Student: The target is a ComN-like post-transcriptional regulator from Bacillota: MIDNQLVTDIVNRRKSLHPDDPSVQKEWERLTNIFTKNEDDTVDYFQNCNPEILAWLSEVFEDISAVLQSQRFITCIEGLALKYPGLDLDLDVSYAKKSMNGN

The starting antibody Fv is: VH: QVQLVQSGAEVKKPGASVKVSCKASGYTFTSYVIHWVRQAPGQGLEWMGYINPKRDVKSYHQNFKDRVTMTRDTSISTAYMELSRLRSDDTAVYYCARGPEDIVLSWILAIWGQGTTVTVSS VL: DIVMSQSPSSLSASVGDRVTITCKSSQSLYDSIDNANYLAWYQQKPGKSPKLLIYWADKLESGVPDRFSGSGSGTDFTLTISSLQPEDFATYYCQQDLSYITFGQGTKLEIK

The two are predicted to dock like this:
Amino acid sequence: MIDNQLVTDIVNRRKSLHPDDPSVQKEWERLTNIFTKNEDDTVDYFQNCNPEILAWLSEVFEDISAVLQSQRFITCIEGLALKYPGLDLDLDVSYAKKSMNGN
Amino acid sequence: QVQLVQSGAEVKKPGASVKVSCKASGYTFTSYVIHWVRQAPGQGLEWMGYINPKRDVKSYHQNFKDRVTMTRDTSISTAYMELSRLRSDDTAVYYCARGPEDIVLSWILAIWGQGTTVTVSS
Amino acid sequence: DIVMSQSPSSLSASVGDRVTITCKSSQSLYDSIDNANYLAWYQQKPGKSPKLLIYWADKLESGVPDRFSGSGSGTDFTLTISSLQPEDFATYYCQQDLSYITFGQGTKLEIK
């Protein structure tokens, strides 16, 4: 089961960084590692995710998809894009779909 | 086997530019960031910056920010570092490097290119 | 930048000796999210690329002999070679990656 507080702490650290800060890459990697350990846990997390946190997590949809190769994950984030149109998730969802098949 | 193979030695005049290549093989090039590190003769190691080849995102150490450009060509699994307005104190061996397979360790430099010697002389 | 200071700058030792090299950072390298200290050790021989030995202060990289060990936390770190072998004569660097990357100035280990 994914630790909600851990994800929140990482996202808050990401939020505090300037876009050009090289440490942004480290936070993306931490999130990717968490969300690629277990497909079921990842899908469960995103189904119940706080939209304020979700808005930042969309940055790593592509990275998660590239590792998991999970249609369940894709279906999940497509549903989130419909549920939260104001978060502008469509581009990050499209990148995640392009990462399927590792090509 | 994971490998980073760099372009050959360069001799340049002050004021010129140099572009060093780093060709990756044995792994999915876009899955790992590439760091660039240099070492002047008889000196220690100096980190220059990194590129994320999937996202084409790069960040440079402030000492190089105005003169360095890091790029990549994903079709040939190759990263590039270009340093402009060369000075004699840019004479160094330039390395590309990658982290181990575990991506959370991507800033720990497990895989190194063989190095490219750049000599800047008048 | 986080400043990394190594000690000693050079050291002479004999095969079979126990050797310690220290590294001090200008600020703590501990990260509470990973519960780890962001400190690595590298070995470099003349004309060769650096070789990773230790990561996260005390984790041995795959393929590195177990005579190498790392210890320390916060700002003070040590690389230990328990029984020096002929192939261990090299320059050793510590590295932090808590904020960007910076390296120590190096410790040259020479044959006595």
């Amino acid at each position: 089961m994914i630790d909600n507080q851990l994800v929140t702490d990482i996202v808050n650290r990401r939020k505090s960084l300037h876009p050009d800060d090289p440490s942004v890459q480290k936070e993306w990697e931490r999130l990717t590692n968490i969300f690629t350990k277990n497909e079921d846990d990842t899908v469960d997390y995103f189904q119940n995710c706080n939209p304020e946190i979700l808005a930042w997590l969309s940055e790593v949809f592509e990275d998660i998809s590239a590792v998991l190769q999970s249609q369940r994950f894709i279906t999940c984030i497509e549903g989130l894009a419909l549920k939260y149109p104001g978060l502008d998730l469509d581009l990050d969802v499209s990148y995640a779909k392009k990462s399927m098949n590792g090509n | 086997q994971v490998q980073l193979v760099q372009s050959g030695a360069e001799v340049k005049k002050p004021g010129a530019s140099v572009k060093v290549s780093c060709k990756a093989s044995g792994y999915t090039f876009t899955s790992y960031v590439i760091h660039w590190v240099r070492q002047a003769p008889g000196q220690g190691l100096e980190w220059m910056g990194y590129i994320n080849p999937k996202r084409d995102v790069k960040s440079y150490h402030q000492n190089f920010k105005d003169r360095v450009t890091m790029t990549r060509d994903t079709s040939i699994s190759t990263a590039y570092m270009e340093l402009s307005r060369l000075r004699s104190d840019d004479t160094a061996v330039y390395y590309c490097a990658r982290g181990p397979e575990d991506i959370v360790l991507s800033w720990i430099l497990a895989i190194w290119g063989q190095g490219t010697t750049v000599t800047v002389s008048s | 930048d986080i400043v990394m200071s190594q000690s000693p700058s050079s050291l002479s030792a004999s095969v079979g000796d126990r050797v310690t090299i220290t590294c001090k950072s200008s600020q703590s390298l501990y990260d509470s999210i990973d519960n780890a200290n962001y400190l690595a050790w590298y070995q470099q021989k003349p004309g060769k690329s650096p070789k990773l030995l230790i990561y996260w202060a005390d984790k041995l990289e795959s393929g590195v002999p177990d005579r190498f060990s790392g210890s320390g936390s916060g700002t003070d770190f040590t690389l230990t070679i328990s029984s020096l072998q002929p192939e261990d004569f090299a320059t050793y660097y510590c590295q932090q990656d808590l904020s960007y990357i910076t390296f120590g100035q190096g410790t040259k280990l020479e044959i006595k």

Where does it sit?

Tutor: Every structure and outcome here is computed, not measured. H: and L: mark the binder's heavy and light chains, each numbered sequentially; target residues have no prefix. The site is mostly helical. CDR-H2 meets acidic Asp63, the light chain faces basic Arg13, Lys26 and Arg30, and CDR-H3 lies along Pro22 through Asn33.

Student: Do H:Arg55 to Gln and L:Asp31 to Gln hurt binding?

Tutor: Yes, predicted binding suffers badly. The arginine formed a salt bridge with Asp63, and the aspartate with Arg13 and Arg30. No reliable pose emerges, plausibly because neutral glutamines replace neither charge.

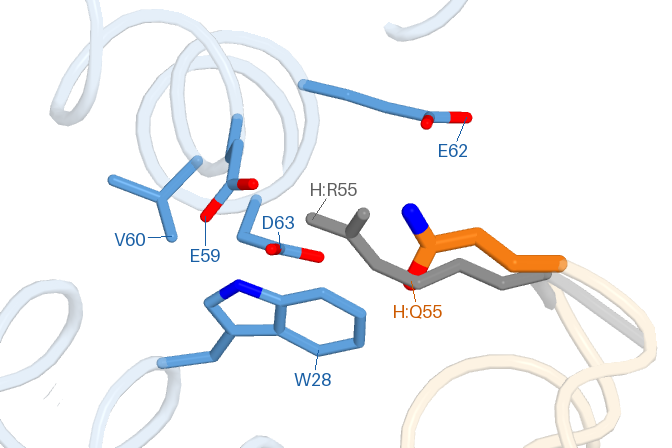
H:Arg55 (gray) to Gln (orange), overlaid on the earlier pose, with target Trp28, Glu59 and Asp63 in blue. These views use one predicted model apiece and draw its polar contacts as dashes; the text goes by what most predictions agree on, which may be fewer bonds.

Student: With H:Val104 to Pro and L:Tyr38 to Glu, is binding tighter or looser?

Tutor: Tighter, by prediction, so this design becomes the incumbent, the base for further mutations. Proline keeps valine's contact with Asn33 and may stiffen CDR-H3. Glutamate gives up tyrosine's hydrogen bond to Arg30 but puts negative charge near it and Lys26. Either mutation could be responsible.

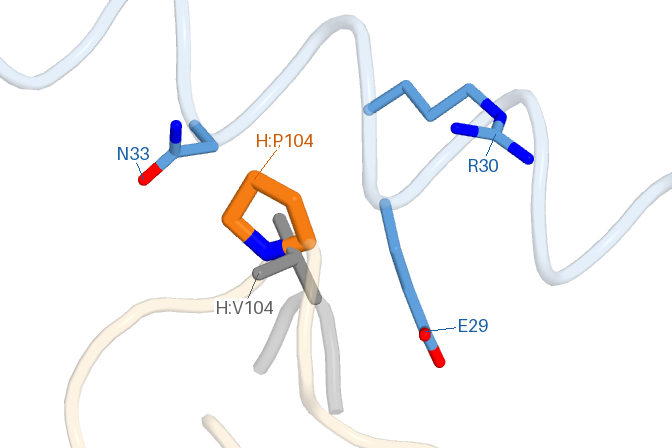
H:Val104 to Pro, with Glu29, Arg30 and Asn33.

Student: Does H:Leu105 to Ser damage the interface?

Tutor: No, predicted binding holds about level, and the incumbent stays. This CDR-H3 leucine had no steady contact; serine hydrogen-bonds to Arg30 without evident benefit.

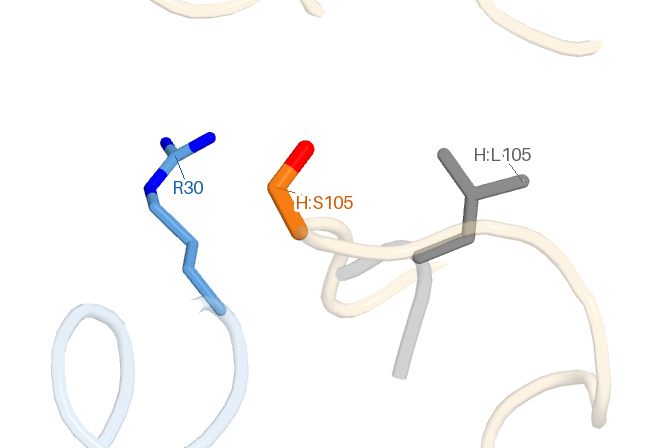
H:Leu105 to Ser beside Arg30, with the old binder overlaid on the new pose.

Student: Rate H:Asp102 to Glu with L:Ile33 to Asp: helps, hurts, or neutral?

Tutor: It hurts greatly in the prediction, leaving no dependable pose. H:Asp102 had no stable contact, whereas L:Ile33 rested against Ile10, Arg13 and Arg30. Losing that hydrophobic packing seems the likelier cause.

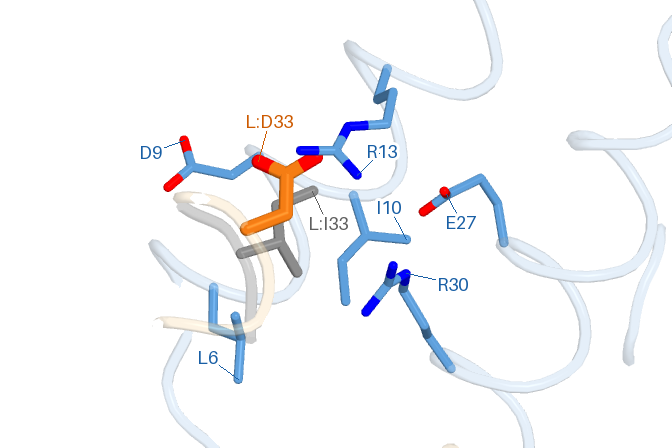
L:Ile33 to Asp, overlaid on the earlier pose, with Ile10, Arg13 and Arg30.

Student: Does H:Lys54 to Arg gain or lose affinity?

Tutor: It gains predicted affinity and is carried forward. This CDR-H2 lysine paired with Glu62 and hydrogen-bonded to Ser99. Arginine pairs with Asp63 instead, while still touching Glu62 and Ala66. Its broad charged tip may fit this acidic patch better.

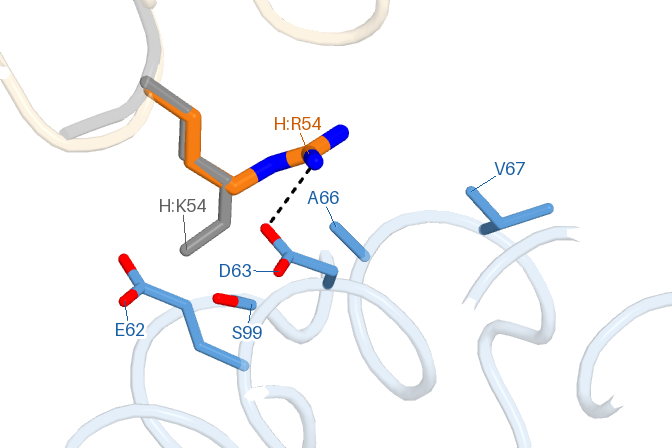
H:Lys54 to Arg, with Glu62, Asp63, Ala66 and Ser99.

Student: Classify H:Ser59 to Ile with L:Leu98 to Val: affinity-enhancing, affinity-reducing, or neutral?

Tutor: Affinity-reducing, as modelled. Isoleucine touches Pro22 as serine did, and valine, like leucine, only grazes Lys26. H:Trp107 loses contact with Gln25, but the local contacts offer no clear explanation.

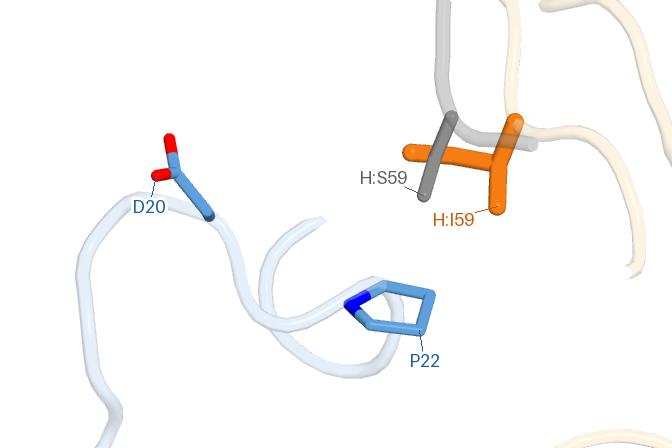
H:Ser59 to Ile, with Asp20 and Pro22.

Student: Do H:Arg54 to Tyr and L:Ile33 to Trp hurt binding?

Tutor: Yes, the predicted loss is large, with no trustworthy pose. Tyrosine cannot replace the salt bridge to Asp63, and tryptophan may be too bulky for isoleucine's place against Ile10 and Arg13.

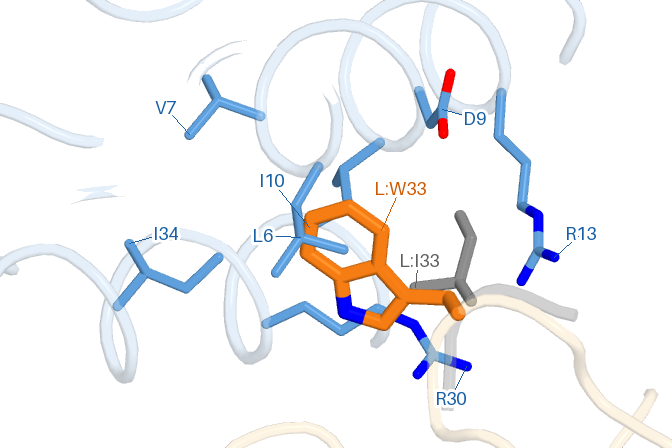
L:Ile33 to Trp, overlaid on the earlier pose, with Asp9, Ile10 and Arg13.

Student: With H:Leu105 to Ser and L:Asp31 to Glu, is binding tighter or looser?

Tutor: Tighter in the model, making this the incumbent. Leucine only brushed Arg30; serine hydrogen-bonds to it and adds backbone bonds to Lys26 and Glu29, though H:Ser106 loses its bond to Glu29. Glutamate keeps the Arg13 salt bridge but merely touches Arg30. Serine alone was neutral earlier, so the gain may depend on the combination.

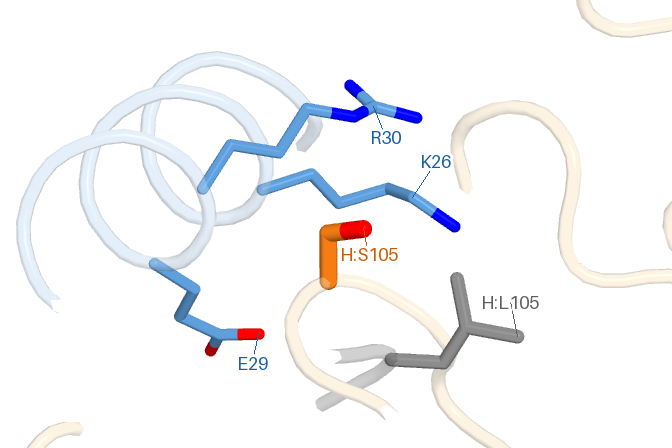
H:Leu105 to Ser, with Lys26, Glu29 and Arg30.

Student: Do H:Ser59 to Gly and L:Ile33 to Leu damage the interface?

Tutor: Yes, binding is expected to suffer. Glycine nearly loses serine's contact with Pro22, while leucine keeps isoleucine's partners and adds Asp9. Both backbone bonds from H:Ser105 also disappear, which may contribute.

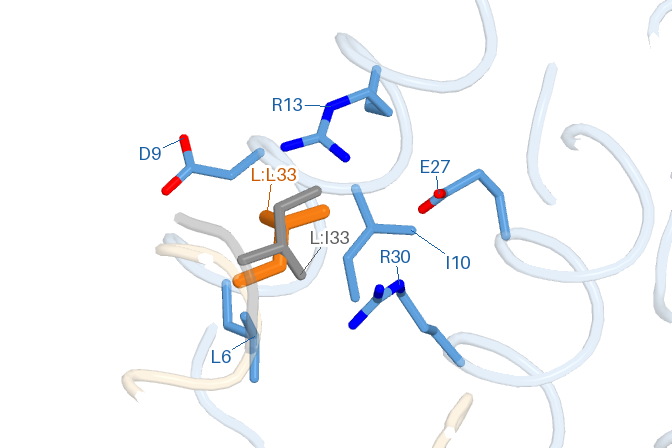
L:Ile33 to Leu, with Asp9, Ile10, Arg13 and Arg30.

Student: How would you rate H:Arg54 to Lys with H:Arg55 to Ile?

Tutor: It hurts predicted binding severely, and no pose is convincing. Both arginines paired with Asp63. Earlier designs docked with H:Lys54, so suspicion falls mainly on losing the charge at H:55.

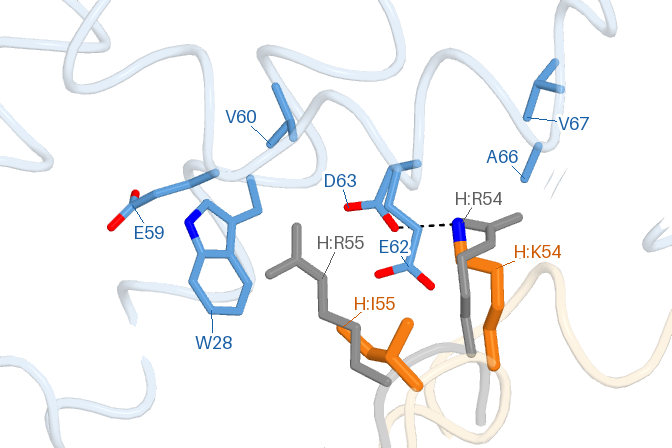
H:Arg54 to Lys and H:Arg55 to Ile, with Trp28, Glu62 and Asp63.

Student: Does H:Ser106 to Gln with L:Ser32 to Ala gain or lose affinity?

Tutor: It loses much of its computed affinity. The serines only skimmed Lys26 and Arg13, respectively. Glutamine gains a backbone bond to Glu29, and alanine has no lasting contact. Meanwhile H:Ser105 loses both backbone bonds and H:Arg54 its packing against Asp63, so the harm may be indirect.

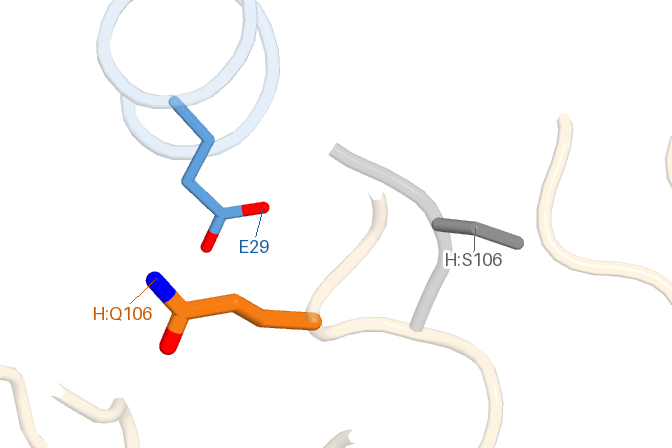
H:Ser106 to Gln beside Glu29, with the old binder overlaid on the new pose.

Student: How would you classify L:Asp97 to Ile?

Tutor: Strongly affinity-reducing, by prediction. This CDR-L3 position keeps its backbone bond to Lys26 but loses the salt bridge, and contacts at H:Arg54 and H:Ser105 slip too. As the only mutation, it argues that Lys26 needs an acidic partner.

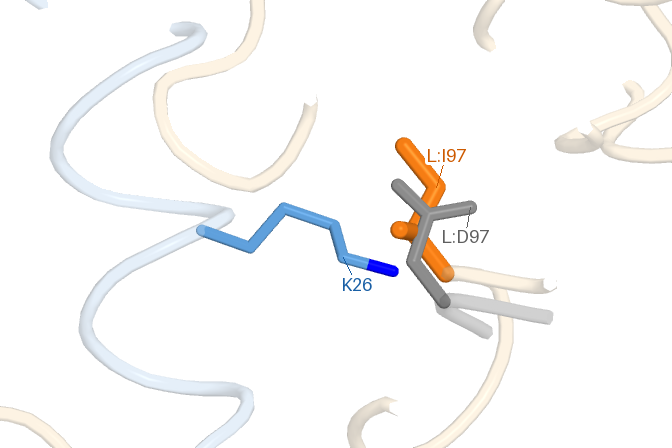
L:Asp97 to Ile beside Lys26.

Student: Do H:Arg54 to Ser and L:Glu38 to Ala hurt binding?

Tutor: Yes, modelled binding falls sharply. Neither short side chain holds on to the target. The Asp63 salt bridge from H:54 goes, as does a negative charge near Lys26 and Arg30, probably weakening both charged patches.

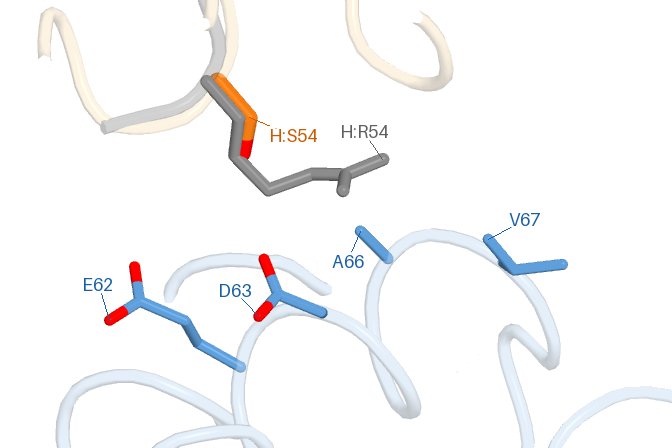
H:Arg54 to Ser, with Glu62, Asp63 and Ala66.

Student: With H:Asp56 to Gly and L:Glu31 to Asp, is binding tighter or looser?

Tutor: Looser, as predicted. L:Asp31 regains the Arg30 salt bridge, but H:Ser105 loses its backbone bonds. H:56 has no steady contact either way; glycine might loosen CDR-H2, though the contacts cannot show that.

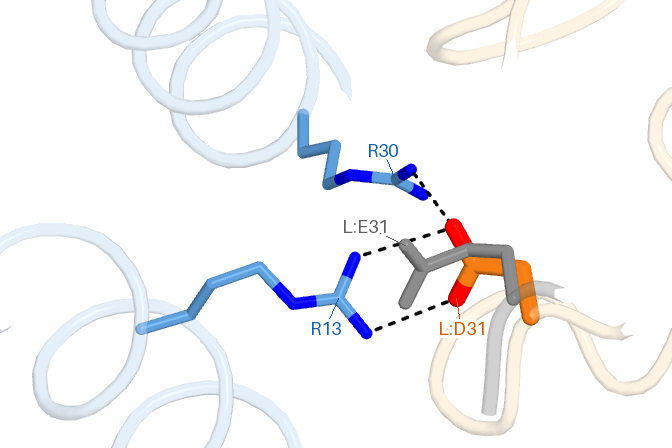
L:Glu31 to Asp, with Arg13 and Arg30.

Student: Do H:Arg55 to Lys and L:Glu31 to Asp damage the interface?

Tutor: No, binding is expected to benefit, and this becomes the incumbent. Lysine keeps arginine's contacts with Trp28, the Glu59 backbone and Asp63, and adds a salt bridge to Glu62. L:Asp31 and L:Glu38 both now pair with Arg30. The previous design shared the light-chain mutation, which points toward lysine without isolating it.

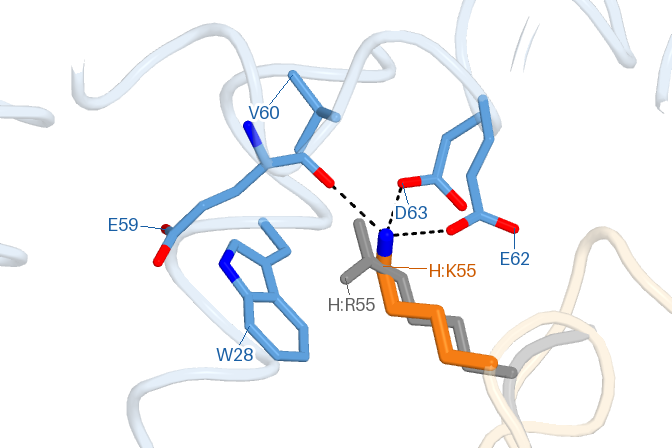
H:Arg55 to Lys, with Trp28, Glu59, Glu62 and Asp63.

Student: Rate H:Tyr50 to Gln with H:Arg54 to Val.

Tutor: It hurts computed binding greatly. The CDR-H2 tyrosine lay against Pro22 and Gln25 and bonded to the Pro22 backbone; glutamine hardly reaches them. Valine still touches Glu62 and Ala66 but cannot pair with Asp63. Both losses may matter.

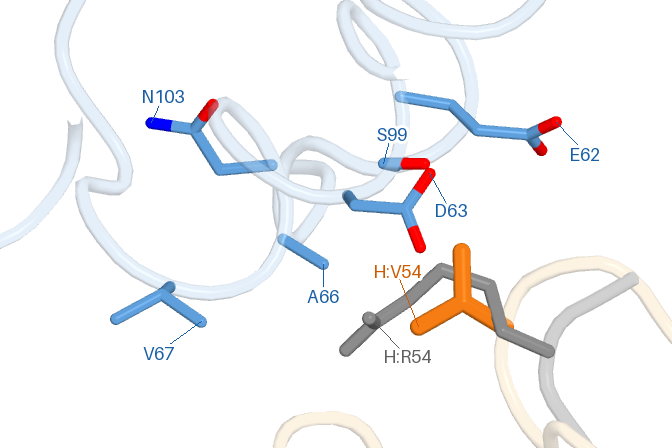
H:Arg54 to Val, with Glu62, Asp63 and Ala66.

Student: Does H:Arg54 to His with L:Asp34 to Trp gain or lose affinity?

Tutor: It loses heavily in the prediction. Histidine touches Glu62 and Asp63 without a salt bridge, and tryptophan trades aspartate's bridge to Arg30 for packing against Leu6, Ile10 and Arg30. Added surface apparently cannot replace paired charges.

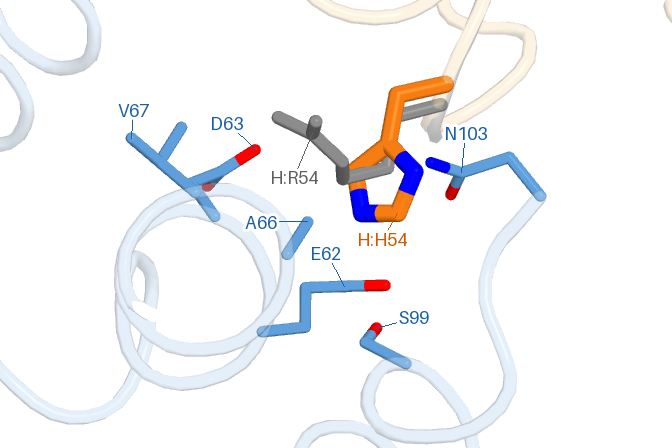
H:Arg54 to His, with Glu62, Asp63 and Ala66.

Student: Which design ranks highest overall?

Tutor: The incumbent, predicted to bind far better than the start. It carries H:Lys54 to Arg, H:Arg55 to Lys, H:Val104 to Pro, H:Leu105 to Ser and L:Tyr38 to Glu: VH: QVQLVQSGAEVKKPGASVKVSCKASGYTFTSYVIHWVRQAPGQGLEWMGYINPRKDVKSYHQNFKDRVTMTRDTSISTAYMELSRLRSDDTAVYYCARGPEDIPSSWILAIWGQGTTVTVSS VL: DIVMSQSPSSLSASVGDRVTITCKSSQSLYDSIDNANELAWYQQKPGKSPKLLIYWADKLESGVPDRFSGSGSGTDFTLTISSLQPEDFATYYCQQDLSYITFGQGTKLEIK

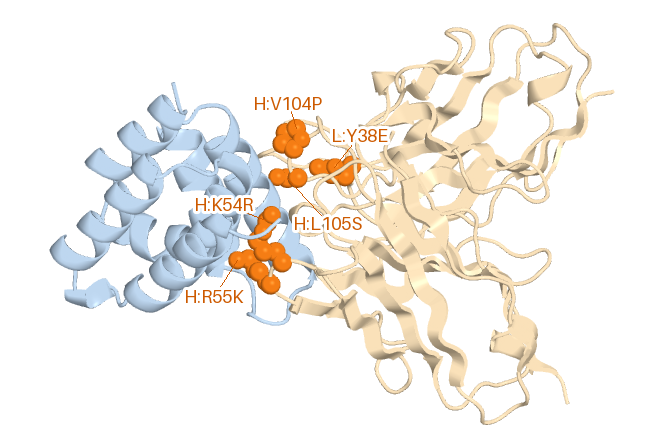
The final complex, target pale blue and binder pale orange, with side chains that differ from the start as orange spheres.

Student: What does this target want from a binder?

Tutor: The predictions favor matching two oppositely charged patches. Glu62 and Asp63 suit long positive side chains, best supplied here by H:Arg54 and H:Lys55. Arg13, Lys26 and Arg30 suit acids at L:31, L:34, L:38 and L:97. Single mutations support H:Arg54 and L:Asp97 directly; the other preferences are inferred from paired changes and contacts.

Around those charges, the favored design keeps aromatic H:Tyr50 and H:Trp107 against Pro22 and Gln25, hydrophobic L:Ile33 against Ile10, H:Pro104 by Asn33, and small polar serines at H:59, H:105 and H:106. The predictions discourage neutralizing the salt bridges, exchanging them for bulk, or assuming that a residue with little contact is free to change.